# Designing a minibinder for the C-deglycosylation enzyme beta subunit

Let's begin with the surface that our binder covers. It belongs to the beta subunit of a C-deglycosylation enzyme from Microbacteriaceae, and it consists mostly of loops, rich in aromatic rings, with arginine among them. Every structure and binding effect here is computed, and none is measured.

Here is the target: MFDRYIIVEDTLRNVEGDDAVTGYAVDTRIGYYRGLGLSMVDFDLEVDGQPIPKDRITFRVHDTDYPATSLGDVYDDRWGFGEAATLIVDQPGGLASGEHEVHYHQRLRISYLPVPSQNDDTKVMSVAG

And here is the starting minibinder, 69 residues long: GFSWEEIGPNEVTIFIPNKNVPAEEIQRFVDKVLRYYYYELRLTKPLYVRLKTKEGEELEFQAYKEDLQ

Computed backbone of the complex, before any changes:
Amino acid sequence: MFDRYIIVEDTLRNVEGDDAVTGYAVDTRIGYYRGLGLSMVDFDLEVDGQPIPKDRITFRVHDTDYPATSLGDVYDDRWGFGEAATLIVDQPGGLASGEHEVHYHQRLRISYLPVPSQNDDTKVMSVAG
Amino acid sequence: GFSWEEIGPNEVTIFIPNKNVPAEEIQRFVDKVLRYYYYELRLTKPLYVRLKTKEGEELEFQAYKEDLQ
């Protein structure tokens, strides 16, 4: 089961722009021991019990940023097994320092499966002050 | 390096030398084991795979003949 694998431990952190914290980020891994085209990847993210709208999430992999809302239209790039992808959440001020609960649900369209492959992970991680 | 142990007709444990092995190498070795089960042993079911490091770290998943193409 990939259910304990898809959130990269201890990767929750605030993200800064020029003069302010503009949001936060967490690293993820694909829940499949191979790679998939990005168009086959979907997910939901919750932080501290609050669902994060996809239009506030950027999916970053191998230095390339994609809006999470348009990931399904990316036919020319892949997410590799073991390769970290960063979910970047637009939230002015970011997260308070201390512990936060992150819940991540991943759905993968693997061509020979009749329904999407699904994995869930929940981790408590700290954001430094 | 890598080694593996047949647990049953559709179950295998693969031993990874350490947690720093690149994921691409793990994938290639898993594919070698899948080829043995599906082409030599003629398995028709999903293969249950457990990956273990010498440190005792584990990852478990099902693999399929279709993973080979």

The binder's helix lies against target F81, Y33 and R34. Its fourth strand runs past target M1, F2 and Y5, and the loop that follows reaches target Y32, Y33, R34, Y112 and L113. Each step makes replacements in the running best, and replacements always name binder residues.

## The loop after the fourth strand, and its neighbours

Once N10D/Y64F/D67P is introduced, the starting design is predicted to become a weaker binder. Binder D67 originally hydrogen-bonds to target Y32, Y33 and Y112, while binder Y64 rests on target Y112 and L113. The variant cannot be placed reliably. Proline lacks aspartate's hydrogen-bonding carboxylate, a plausible cause, although we cannot separate the replacements.

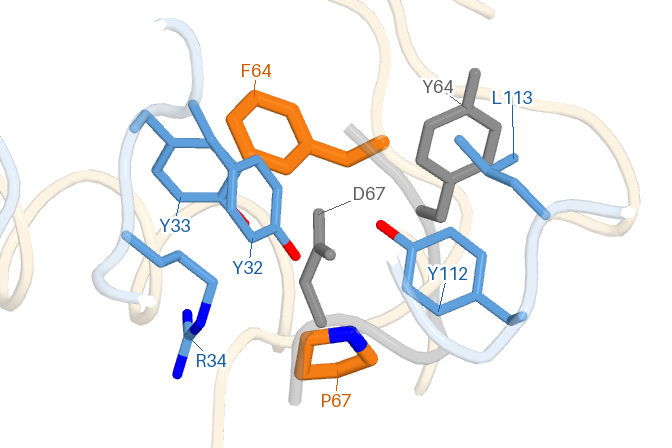
D67P and Y64F are overlaid on the earlier pose near target Y32, Y33 and Y112, with old side chains gray, new ones orange and target residues blue. Each close-up shows one of several predicted models, with close polar atoms joined by dashes; the discussion ignores those that don't recur across predictions.

Taken alone, the Q27D/D31P/L59F/Y64G variant may well bind less tightly than the running best, according to the prediction. Binder Q27 leans on target R34, binder D31 forms a salt bridge with it, and binder L59 touches target F2, Y5 and F81. The new contacts are uncertain. Proline may disturb the helix, and glycine removes the ring facing target Y112.

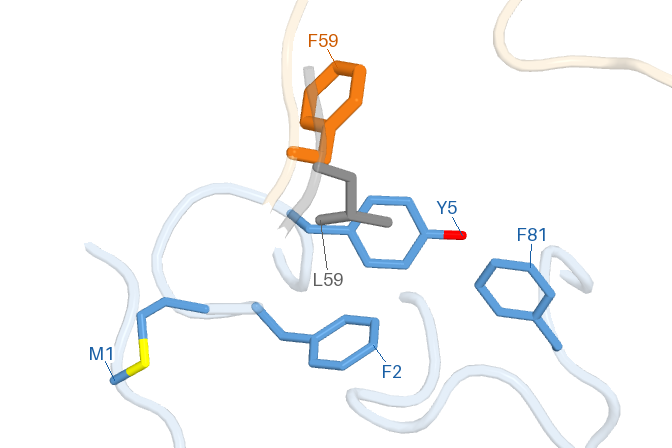
L59F is laid onto the earlier pose beside target F2, Y5 and F81.

The L34Y/F61L/A63N/E66Y variant's affinity is estimated to be lower than that of the running best. Binder F61 and A63 sit against target Y33, which binder L34 just grazes, and binder E66 meets target Y112. No dependable arrangement emerges afterward, perhaps because so much changes around one target tyrosine.

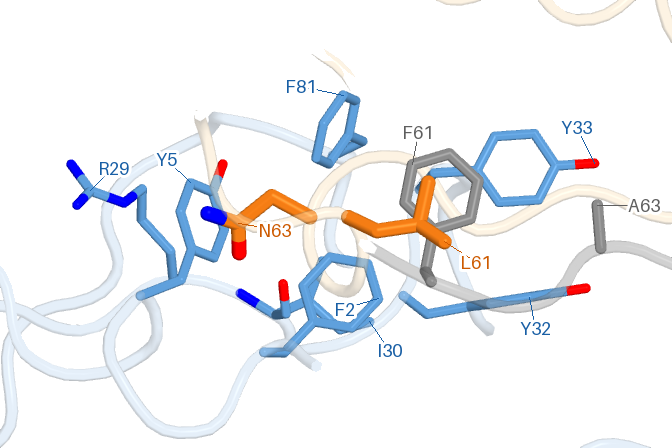
F61L and A63N are superimposed on the earlier pose near target F2, Y32 and Y33.

A23V/E66K/D67Y, when placed in the running best, shifts predicted binding unfavorably. Binder A23 touches target F81 beforehand, and the variant's position is unresolved. Its loop gives up acidic side chains, including the hydrogen-bonding D67, and gains a positive one, which may suit the neighbourhood of target R34 poorly. We still hold the starting design.

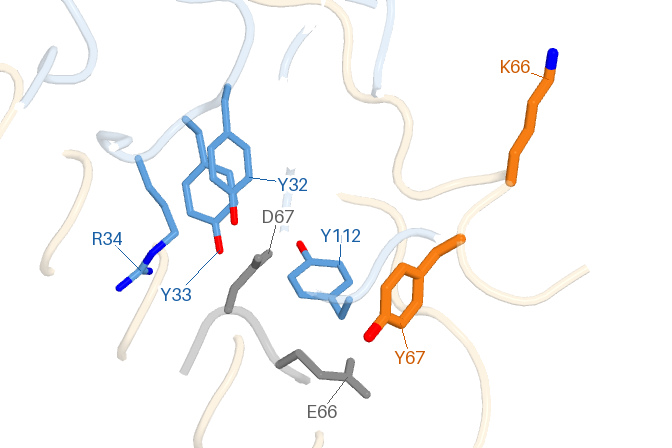
D67Y and E66K appear on the earlier pose with target Y32, Y33, R34 and Y112.

## The helix and the strand beside it

For mutant W4Y/P9E/D31E/K45L, computed target binding is enhanced. Only position 31 touches the target, and there the longer glutamate gives up the salt bridge to target R34 and merely brushes target Y33. Binder D67 now pairs with that arginine instead. Binder F61 gains target Y32, while binder L59 leaves target F81. This rearrangement may explain the gain, but no single replacement can claim it. We carry all four forward.

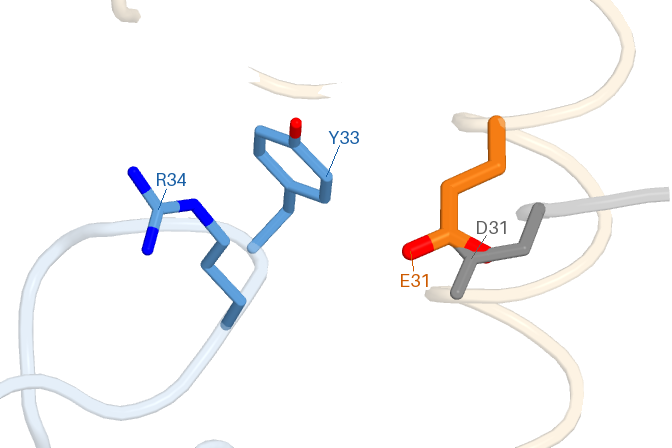
D31E is shown beside target Y33 and R34.

With I26V/V30Y/L59S introduced, predicted affinity falls sharply. In the running best, binder I26 meets target F81, binder V30 meets target Y33, and binder L59 now nestles against target Y5, G31 and Y32. We have no trustworthy placement for the variant. Shrinking positions 26 and 59 probably removes nonpolar packing, while tyrosine at 30 may crowd the interface.

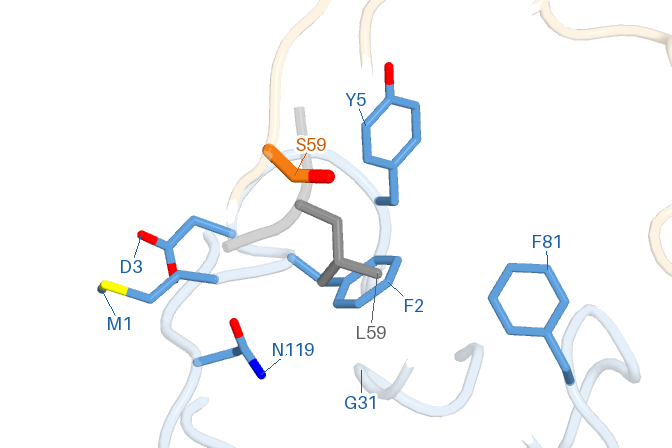
L59S is shown with target F2, Y5, G31 and F81.

Once G56P/L59Y is introduced, the design is expected to become a weaker binder. Position 56 loses its faint touch on target D3, and the binder shifts. The new tyrosine lies against target F2 and Y5, binder F61 trades target Y32 for F2, and binder E60 makes a backbone hydrogen bond with target M1. Notice how this resembles the starting arrangement. The larger ring, the rigid proline or both may draw the strand away from target Y32.

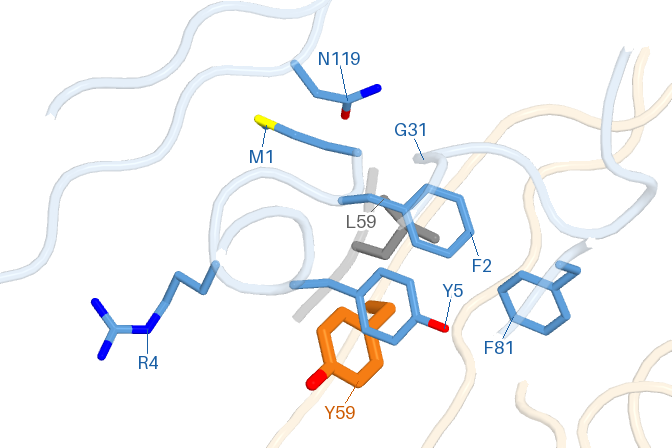
L59Y is shown among target M1, F2, Y5 and G31.

## The loop at target Y112

The A23M/D67F variant may well bind far less tightly than the running best, the prediction says. Binder A23 adjoins target F81, and binder D67 hydrogen-bonds to target Y32 and Y33 while pairing with target R34. The variant finds no clear seat. Phenylalanine can supply none of those polar interactions, and methionine may also be too bulky at 23.

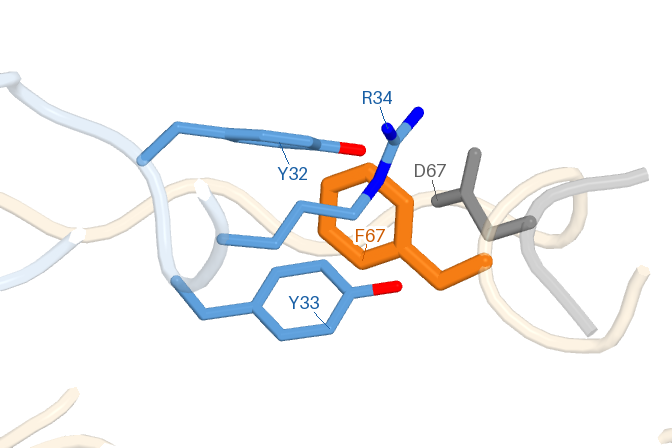
D67F is overlaid on the earlier pose beside target Y32, Y33 and R34.

The F2I/F15N/E66M variant's affinity is estimated to be higher than that of the running best. Binder E66 has no lasting contact at this stage, whereas methionine settles against target Y112, and neighbouring binder D67 adds packing against target R34. A flexible, nonpolar side chain suits an aromatic ring, so that is a reasonable explanation. Binder positions 2 and 15 stay off the target but could act indirectly. We keep all three.

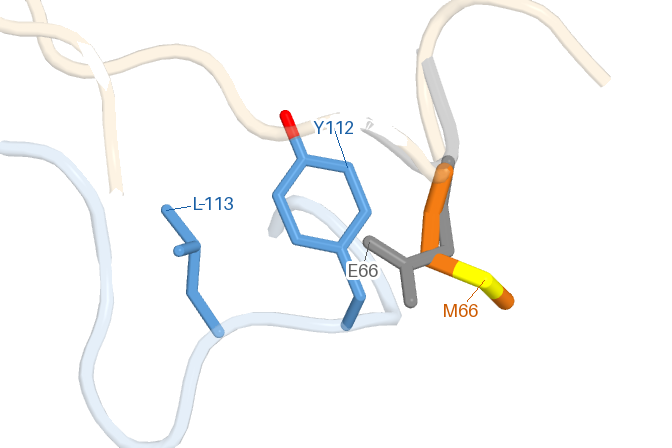
E66M is shown near target Y112 and L113.

## The helix face at target Y33 and R34

Placed in the running best, Q27G/L51F/E60L shifts modelled binding very unfavorably. Binder Q27 lies against target Y33 and R34, binder L51 skims target F81, and binder E60 forms a salt bridge with target R4. Where the variant sits is unclear. Glycine removes a side chain and tends to loosen helices, and leucine cannot make a salt bridge, so either could contribute.

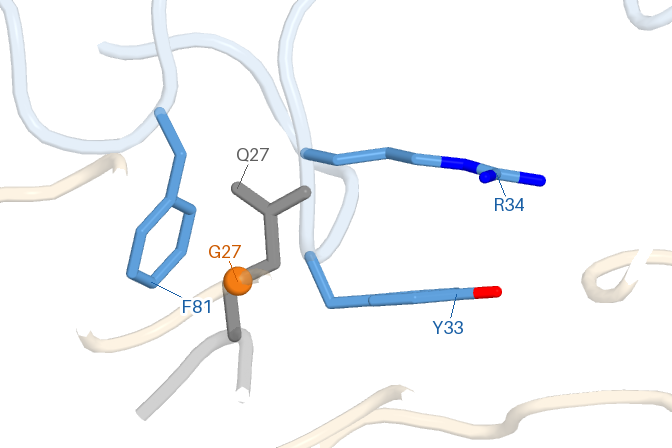
Q27G is shown with target Y33, R34 and F81.

For mutant V30I/E31Y/L59W/Y64W, predicted binding is diminished. Binder I30 and W64 keep their predecessors' partners, and binder Y31 even packs against target Y33 and hydrogen-bonds to target R34. But binder W59 and F61 move from target Y32 to F2, binder Q27 loses target R34, and binder E57 loses its salt bridge to target R29. As with tyrosine, a large ring at 59 may displace the strand, outweighing the local gains.

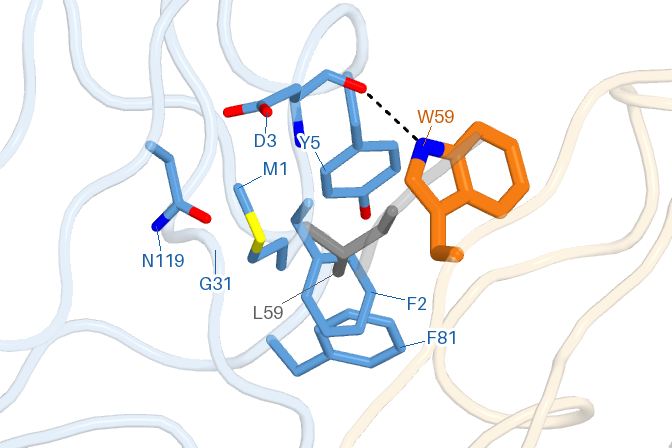
L59W is shown among target M1, F2, Y5 and G31.

## Behind the contact surface

With Y37F/V49I introduced, computed affinity rises. Neither position has a steady target contact before or after. Elsewhere, binder Q62 gains packing against target L113, while binder D67 loses its packing and backbone hydrogen bond with target R34. These contacts don't clearly explain the gain, though the more hydrophobic side chains might adjust the binder's own packing. Both replacements stay.

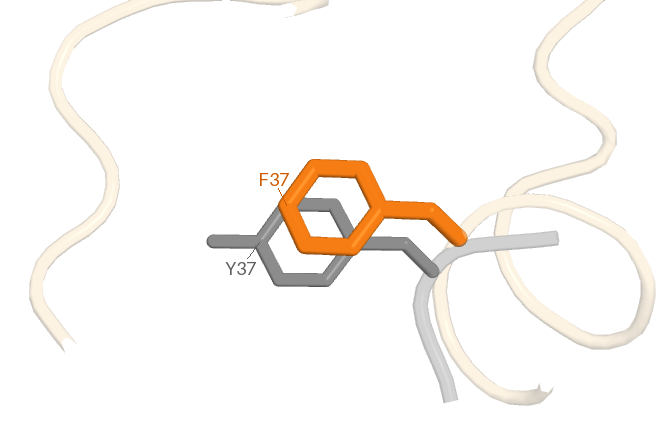
Y37F is shown with no target residue close enough to draw.

Once I7L/N10D/E24S is introduced, the design is predicted to become a tighter binder. Old and new side chains alike lack persistent target contacts. Binder L34 now rests on target Y33, so the effect may be indirect. Recall that N10D also belongs to our unsuccessful first step: a group's outcome need not apply to each member. We carry these three forward.

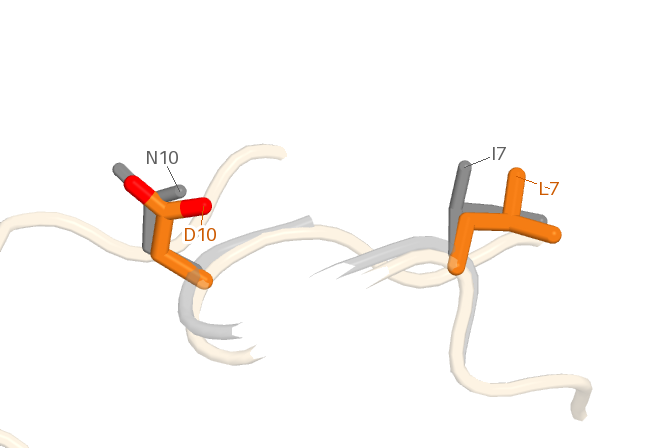
I7L and N10D are shown without any target residue in drawing range.

## Around target Y32 and Y33

By prediction, the Q27L/P46V/F61Y/M66F variant may well bind much less tightly than the running best. Every replaced residue has a job: Q27 against target Y33 and R34, P46 against target P114, F61 against target Y32 and Y33, and M66 against target Y112. No convincing complex results. The new shapes may fit poorly, but we cannot say which matters most.

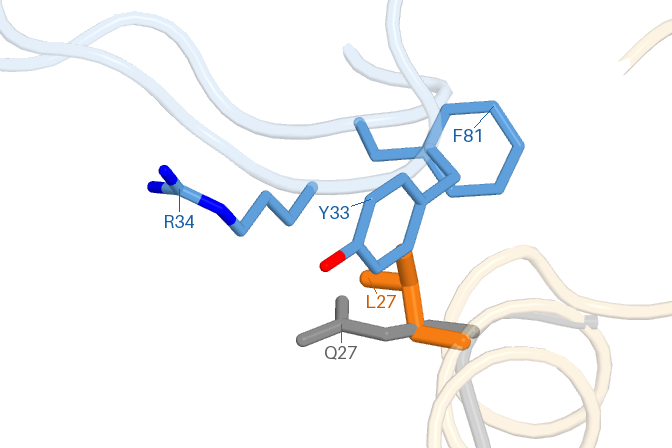
Q27L is laid onto the earlier pose near target Y33, R34 and F81.

The Q27Y/A63G/Y64V variant's affinity is estimated to be far lower than that of the running best. Its contacts cannot be assigned, so we reason from the old ones. Tyrosine may crowd glutamine's place beside target Y33 and R34. Glycine may loosen the strand where alanine lightly touches target Y32, Y33 and L113, and valine may fall short of target Y112.

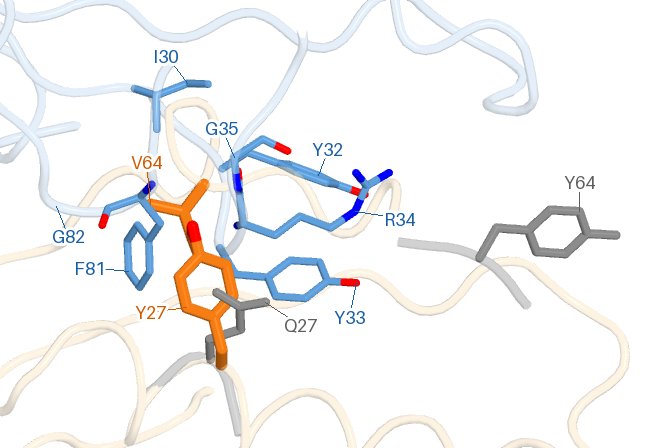
Q27Y and Y64V appear on the earlier pose with target Y32, Y33, R34 and F81.

## Along the fourth strand

E58Q/E60K/F61Y, when placed in the running best, shifts predicted binding strongly for the worse. Binder E58 pairs backbone to backbone with target R4, and binder E60 has a backbone hydrogen bond to target N119. The variant's docking is uncertain. Those bonds don't require acidic side chains, but a more positive strand may be unwelcome near target R4 and R29. The added hydroxyl at 61 may also fit poorly against target Y32 and Y33.

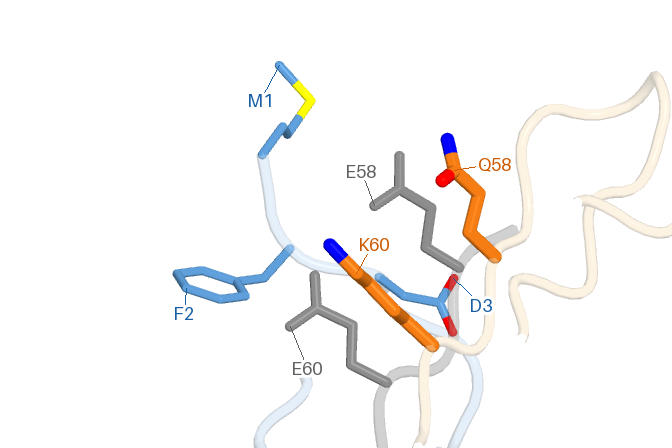
E58Q and E60K are shown with target M1, F2 and D3.

For mutant L34D/E57Q/L59Y, modelled binding is greatly diminished. Again we have only the old contacts to trust. Aspartate puts a charge where leucine covers target Y33, glutamine cannot keep the salt bridge to target R29, and tyrosine enlarges the residue fitted against target Y5, G31 and Y32. Any of these could be costly.

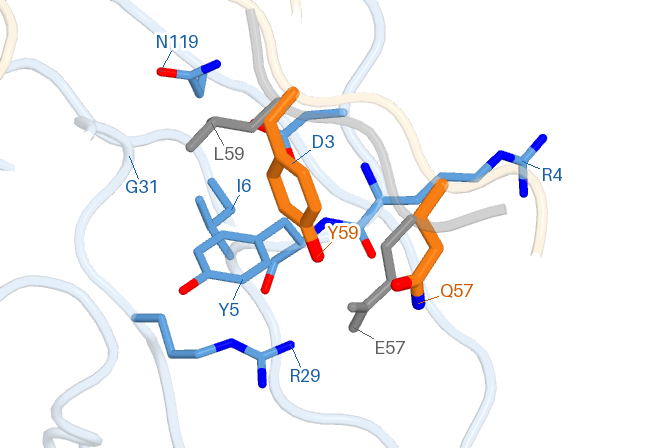
L59Y and E57Q are superimposed on the earlier pose near target Y5, R29 and G31.

With E58D/E60P/F61Y introduced, expected affinity falls steeply. The strand's backbone bonds to target R4 and N119 are at stake, and no reliable binding mode appears. Proline lacks a backbone amide hydrogen and aspartate is a poor strand former, so the strand may distort. Every variant containing F61Y fares much worse, but that replacement is never tested alone.

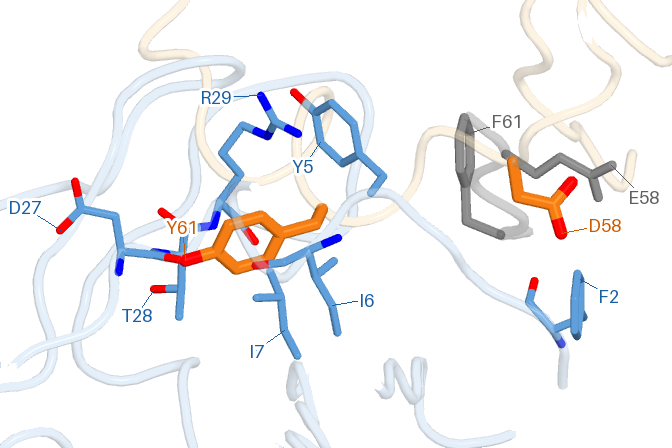
F61Y and E58D are overlaid on the earlier pose with target F2, Y5, I6 and R29.

## What this surface asks of a binder

The overall best design combines W4Y/P9E/D31E/K45L, F2I/F15N/E66M, Y37F/V49I and I7L/N10D/E24S. It is predicted to bind far better than the start, and its interface is modelled with confidence.

Here is its sequence: GISYEELGEDEVTINIPNKNVPASEIQRFVEKVLRYFYYELRLTLPLYIRLKTKEGEELEFQAYKMDLQ

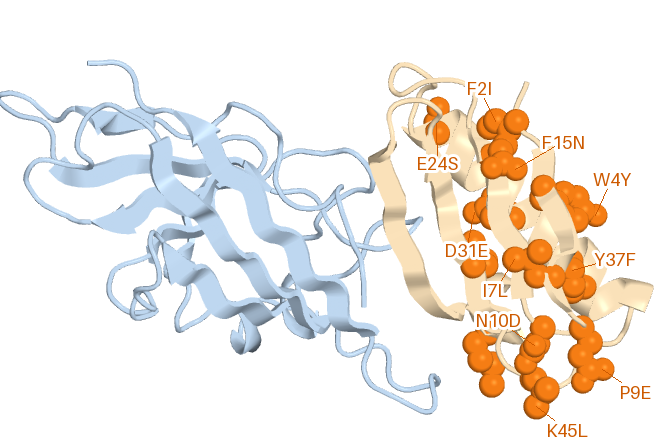
The whole final complex shows the target in pale blue and the binder in pale orange, with side chains that differ from the start as orange spheres.

So what do the predictions favor? On the binder's helix, they favor aliphatic side chains, with A23 and I26 against target F81 and V30 and L34 against target Y33, plus glutamine at 27 across target Y33 and R34.

On the binder's strand, they favor an acid at 57 for target R29, leucine at 59 for target Y5, G31 and Y32, and phenylalanine at 61 for target Y32 and Y33. Binder positions 58, 60 and 62 add backbone hydrogen bonds with target R4, N119 and Y32, respectively.

In the binder's loops, they favor P46 against target P114, and Y64 and M66 against target Y112. Aspartate at 67 ties target Y32, Y33, R34 and Y112 together through hydrogen bonds and a salt bridge.

The predictions disfavor variants with aromatic rings at 59, tyrosine at 61, a substitute for Q27 or D67, or new prolines or glycines in the contacting helix and strand. Since the replacements come in groups, these remain inferences. Most of the retained ones lie away from the target, so the predictions favor preserving the central contacts while refining the binder around them.